The site on this bacterial FAS1 domain-containing protein poses a mixed chemical problem. A binder has to cover a proline-bearing loop and nonpolar helical side chains, while also accommodating exposed backbone groups and several charged residues. The binder here is a nanobody, and residues are numbered sequentially along each chain. All structures and outcomes are computed, and none rests on a binding measurement.

Target sequence: MAAVKAADLVATLQSAGPFTVFAPTNAAFGKLPAGTVETLVKPENKSMLAKILTYHVVAGNFNAGAVVKAIKDGGGKATLKTVSGGSIVASLENGKVVLTDENGRVATVVAADLNASNGVIHVVDAVVLPK

Starting nanobody, the first template: EVQLVESGGGLVQPGGSLTLSCAASGSTSRILFMAWYRQAPGKKRELVAGIFREDMIIYMDSVKGRFTISRDNAKNSVYLQMNSLRAEDTAVYYCAAEVRISLKEYYYYWGQGTLVTVSS

Here is the predicted structure of the unmutated complex.
Amino acid sequence: MAAVKAADLVATLQSAGPFTVFAPTNAAFGKLPAGTVETLVKPENKSMLAKILTYHVVAGNFNAGAVVKAIKDGGGKATLKTVSGGSIVASLENGKVVLTDENGRVATVVAADLNASNGVIHVVDAVVLPK
Amino acid sequence: EVQLVESGGGLVQPGGSLTLSCAASGSTSRILFMAWYRQAPGKKRELVAGIFREDMIIYMDSVKGRFTISRDNAKNSVYLQMNSLRAEDTAVYYCAAEVRISLKEYYYYWGQGTLVTVSS
């Protein structure tokens, strides 16, 4: 499910690239507060859902090596600007890339460097949310 | 440990207004999501409105345009302004907070509830 949603989003952005997508698993969506997923998928919340999904997308090819380099070059943190306009902070925890959103929610990359037609996909274990 | 205390419930006529307040105390530095849920007799508890930050707010369909949720992060408080109240809004309203207790561990805290009755 998460990989399908990420692939659909990347296809929507085909005219610009490359992109890096942090795609949540189905289990990652289950970690959101009760009732929130059910509410967000309703048609009247389509624009907010799109904002959340594009918050998982960063312009450029940030494969795992590039993300780790950016973290080290930034003194342990790298700020990535998302397609939705907000920022995600990447850092390292126990050798894994950890993303912290603008709300203080944390997601860990659990599978990195999956190839897509116009970018790279990293699978994350939690959903990140914009401001 | 977080404790939530609701206030502002009561009896109001249809078309009237109420403001619900919820204050969080205790270990409040990592509150990520605050929300109002409600439960009418014989029905399941449902999300009424939730707020992650000032910019990201969700509402259930039937209250959109009538209810406004807001949050004061300095006071660790959440508010629900309820306007144009209808009989179907009658319920016990519960404040809820999602708190990050460690890097990847989250816990939900609930208030005791405050009754809202909308009746002519």

The first design makes the change Y108→M in CDR3, where the tyrosine rests against target P33. With it, the binder is expected to bind more tightly, and this design becomes the template. Methionine also touches P33, while target K131 trades its contact with binder R53 for a salt bridge with binder E54. A flexible side chain may fit the proline ring better.

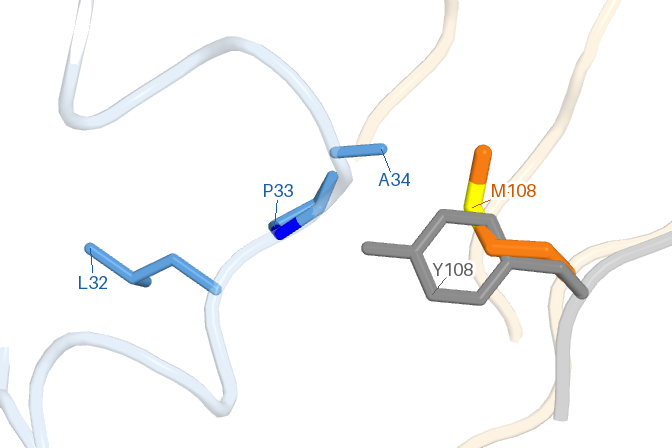
Y108→M near target P33 and A34, with the old side chain gray, the new one orange and target residues blue. Throughout, dashed lines are the polar contacts of just the one model drawn; a bond that most other predictions lack is treated as absent in the text.

The next design combines F52→Y and K104→H. In CDR2, F52 lies against target P33, T36, R105 and L129; in CDR3, K104 hydrogen-bonds to target T108 and pairs with D125. Against the template, the combination likely loses on binding. Y52 touches only target N103 and L129, and H104 bonds to target E93. The added hydroxyl may displace the ring from P33, although neither change is tested alone.

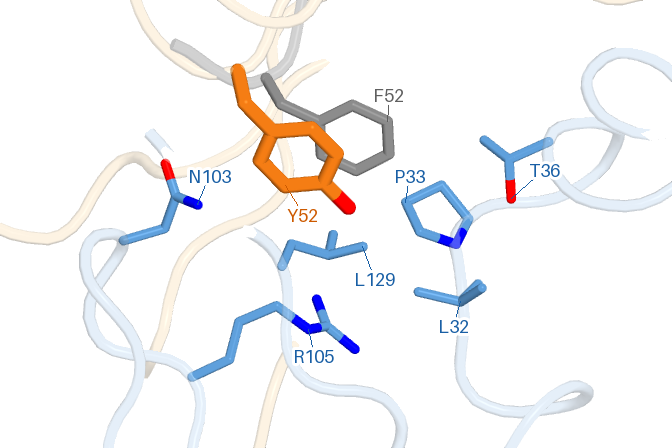
F52→Y among target P33, T36, N103, R105 and L129.

F52→T is paired with R53→N, replacing the same phenylalanine and an arginine that touches target N103. Per the model, these changes probably impair recognition severely. No reliable binding pose emerges, so new contacts cannot be assigned. Threonine may be too small to cover the nonpolar patch, but losing the arginine could also contribute.

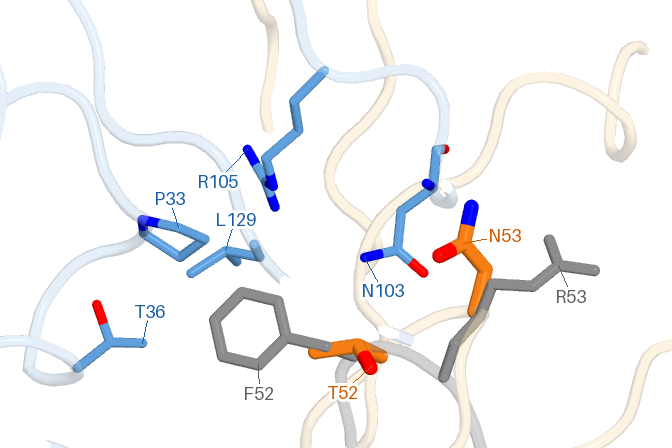
F52→T and R53→N, laid onto the template's pose, near target P33, T36, N103 and L129.

Y106→I replaces a CDR3 tyrosine that hydrogen-bonds to the backbone of target V106. The prediction: essentially no change in binding. Isoleucine only grazes target R105, and the salt bridge from binder E54 to target K131 disappears, suggesting that neither polar link contributes much.

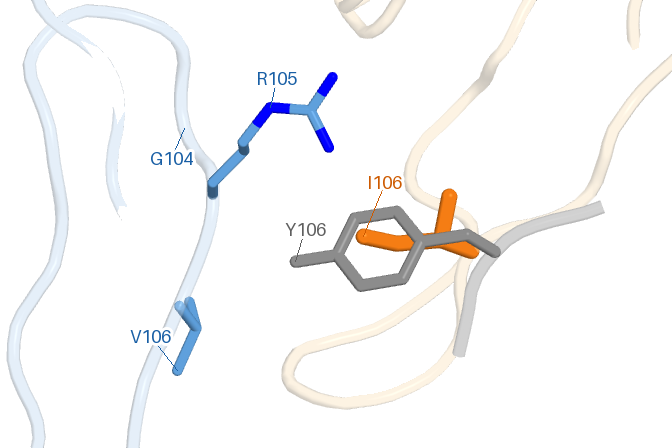
Y106→I beside target G104, R105 and V106.

Y106→M puts a flexible side chain in place of that same hydrogen-bonding tyrosine. With methionine, the binder is expected to bind about as tightly, and the template keeps Y106. M106 skims target R105 and V106, and binder E54 again loses its bridge. The position appears tolerant of different shapes.

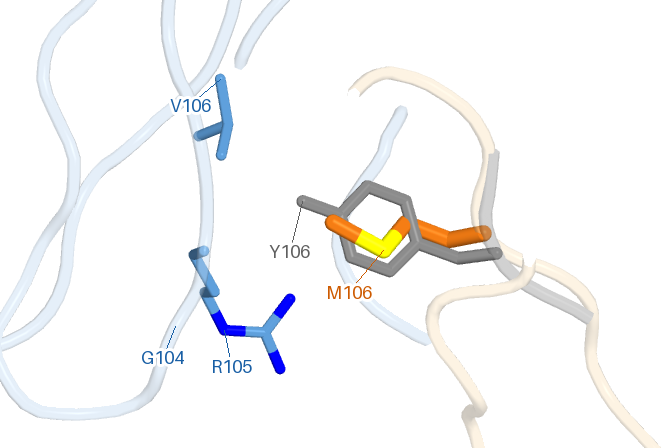
Y106→M beside target G104, R105 and V106.

Another design joins I58→M with K104→H. I58, in CDR2, contacts the target's helical T36, T39, L40 and M48, while K104 links to target T108 and D125. Against the template, this pair likely wins on predicted binding, and both changes are carried forward. M58 retains T36, T39 and L40, whereas H104 only brushes target V106 and T108. Unbranched methionine may settle more easily against the helical surface, but the credit cannot be divided. Since K104→H is acceptable here, F52→Y becomes the likelier cause of the earlier pair's loss.

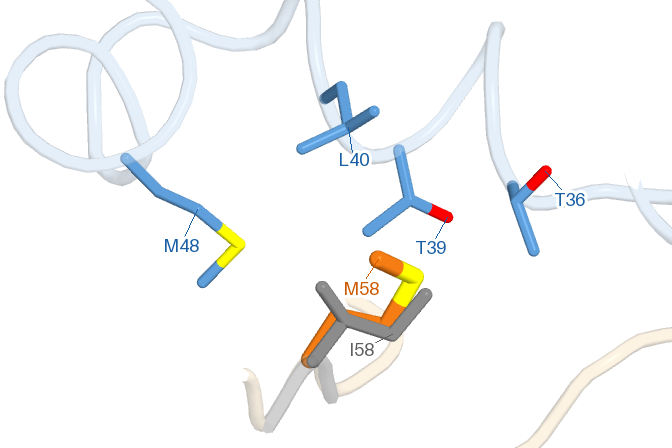
I58→M near target T36, T39, L40 and M48.

Y106→S removes a ring that now lies against target R105 as well as bonding to the V106 backbone. Per the model, the change probably leaves recognition intact, and the template stays as it is. Serine makes no persistent target contact, further evidence that this side chain is dispensable.

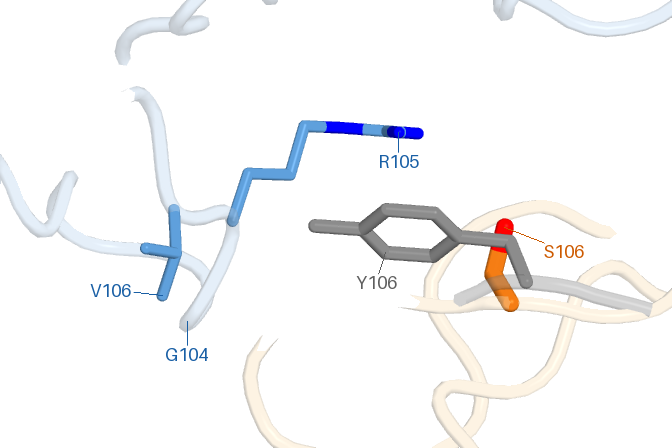
Y106→S near target G104, R105 and V106.

R100→H alters a CDR3 arginine that hydrogen-bonds to the backbone of target G104. The computed result: a worse binder. Histidine makes only glancing contact with target G104 and V106. It may lack the reach or positive charge that suits this position.

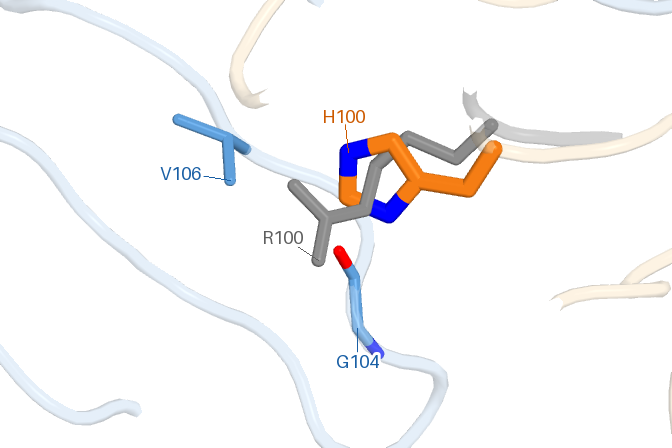
R100→H near target G104 and V106.

In CDR1, F33→I replaces a ring that covers target P33 and T36. With isoleucine, the binder is expected to bind less tightly. I33 reaches only P33; binder L47 also loses target T36, and binder F52 loses P33. The phenylalanine therefore seems to support a cluster of contacts beyond its own.

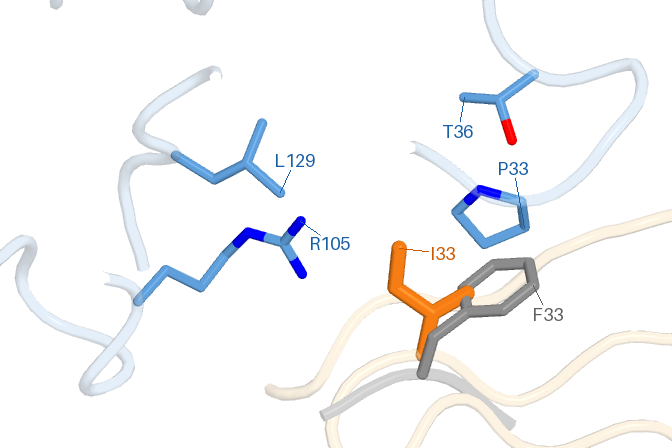
F33→I among target P33, T36, R105 and L129.

Y106→I and M108→Y together replace the tyrosine at target R105 and V106 and the methionine at target P33. This design likely loses to the template on modelled binding. I106 has no stable partner on the target, while Y108 still meets P33. Because Y106→I alone is neutral in an earlier template, and methionine outperforms tyrosine at 108 in the first design, M108→Y is the more probable cause.

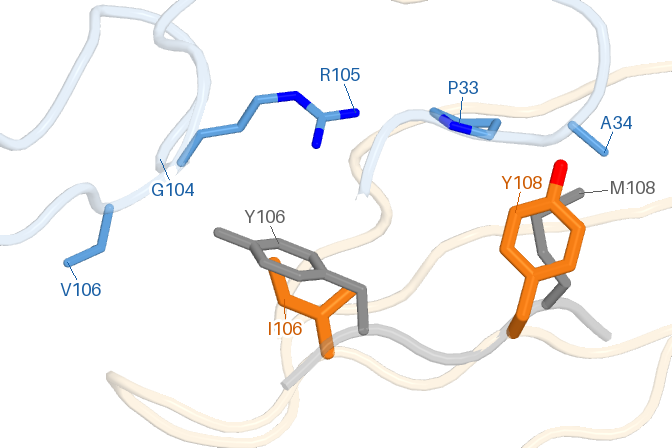
M108→Y and Y106→I near target P33, A34, R105 and V106.

E98→D shortens a CDR3 side chain that touches target P33 and forms a salt bridge with R105. Per the model, it probably impairs recognition of the target. Aspartate keeps both interactions, so the contacts do not explain the loss. One fewer methylene may leave the ion pair with poorer geometry.

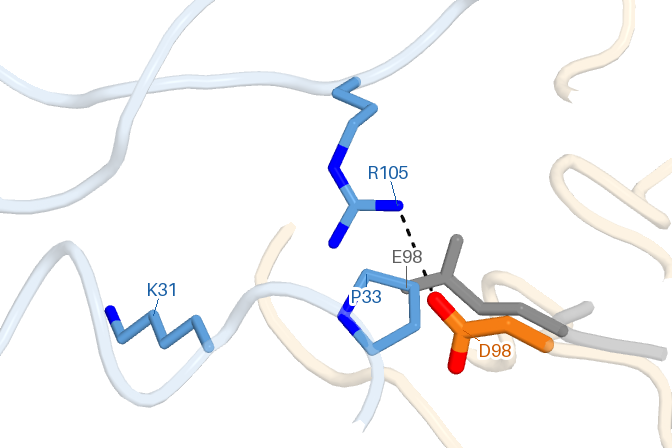
E98→D near target K31, P33 and R105.

M58→W comes with Y106→F. The methionine sits against target T36, T39 and L40, and the tyrosine against target R105 and V106. The prediction: a much worse binder. The model cannot place this nanobody on the target with any certainty. Given the tolerance at binder position 106, crowding of the helical surface by tryptophan is the likelier reason, though no design isolates it.

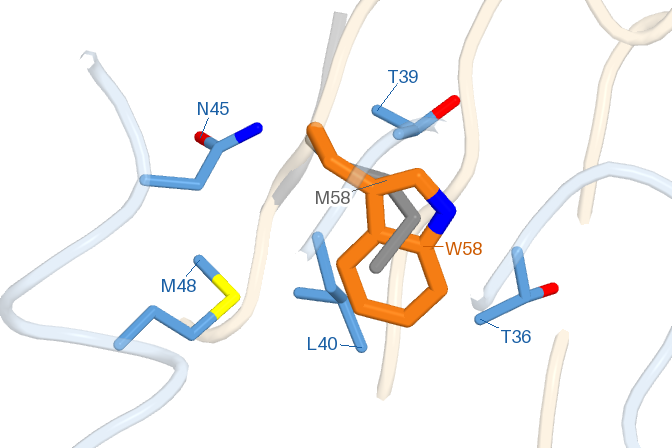
M58→W near target T36, T39, L40 and M48.

E54→G removes a CDR2 side chain that has no lasting target contact in the current template. With glycine, the binder is expected to bind more tightly, and this design becomes the template. The G54 backbone hydrogen-bonds to target N103. Glycine permits backbone angles that other residues disfavor, which may let the loop turn toward this partner.

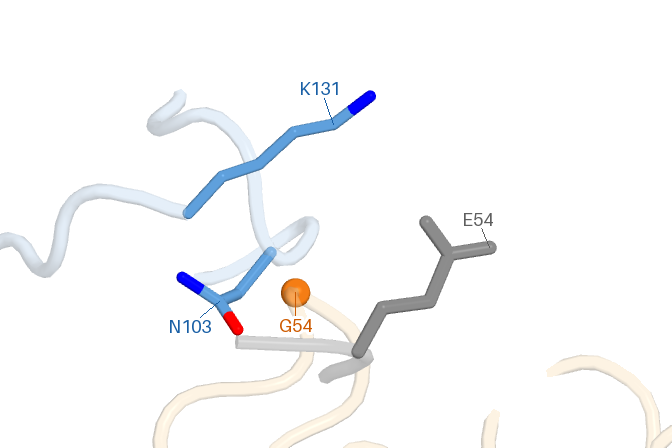
E54→G near target N103 and K131, with the old binder laid onto the new pose.

M56→F changes a CDR2 residue nestled among target M48, I52 and L129. Against the template, it likely loses heavily on predicted binding. Phenylalanine keeps M48 and I52 but exchanges L129 for target P130. That modest shift hardly accounts for so large a loss; a rigid ring may fit poorly where methionine can bend.

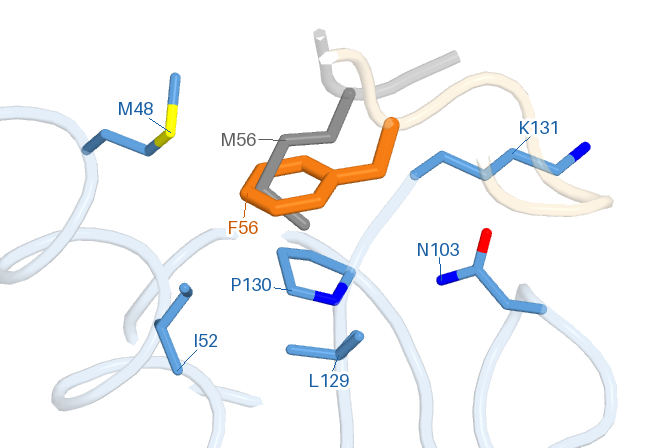
M56→F among target M48, I52, L129 and P130.

R100→F replaces an arginine that, in this template, only skims target G104 and V106. Per the model, the change probably impairs recognition. F100 rests on V106, and binder H104 gains a hydrogen bond to target D125, so the contacts do not explain the outcome. Both ring replacements at 100 fare worse, suggesting that arginine's charge or flexibility matters.

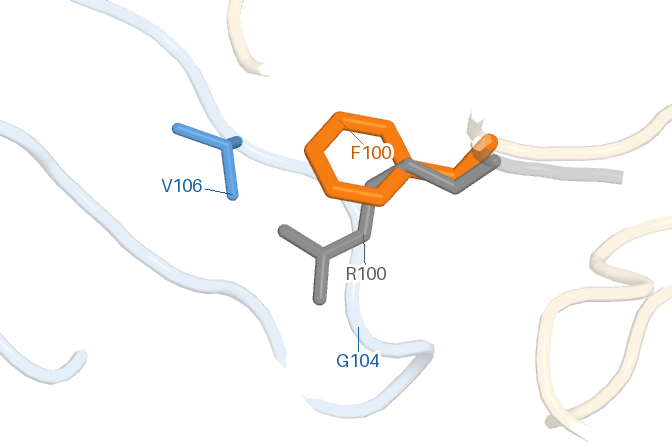
R100→F beside target G104 and V106.

The best design overall carries E54→G, I58→M, K104→H and Y108→M. Its predicted binding is far better than that of the starting nanobody, and its interface is modelled with confidence.

Its sequence: EVQLVESGGGLVQPGGSLTLSCAASGSTSRILFMAWYRQAPGKKRELVAGIFRGDMIMYMDSVKGRFTISRDNAKNSVYLQMNSLRAEDTAVYYCAAEVRISLHEYYMYWGQGTLVTVSS

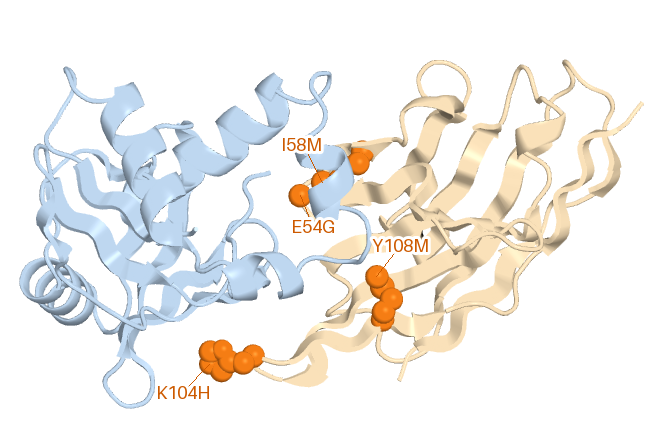
The whole final complex, with the target pale blue, the binder pale orange and side chains that differ from the start as orange spheres.

The predictions favor a binder that surrounds target P33 and T36 with nonpolar side chains: phenylalanine at binder 33 and probably 52, and methionine rather than tyrosine at 108. On the helical surface they favor flexible methionine, at binder 56 against target M48 and I52 and, less certainly, at 58 against target T39 and L40. The polar part of the site is best served by binder E98 opposite target R105, glycine at 54 for a backbone bond to target N103, and arginine at 100. Framework residues Y37, L47 and D61 contact target A34, T36 and K42 respectively, but their importance is untested.

Binder position 106 accepts isoleucine, methionine or serine, and the salt bridge from 104 appears optional. The predictions argue against aromatic rings at 56 and 100, isoleucine at 33 and a shorter acid at 98. On the weaker evidence of paired changes, they also disfavor tyrosine or threonine at 52 and tryptophan at 58.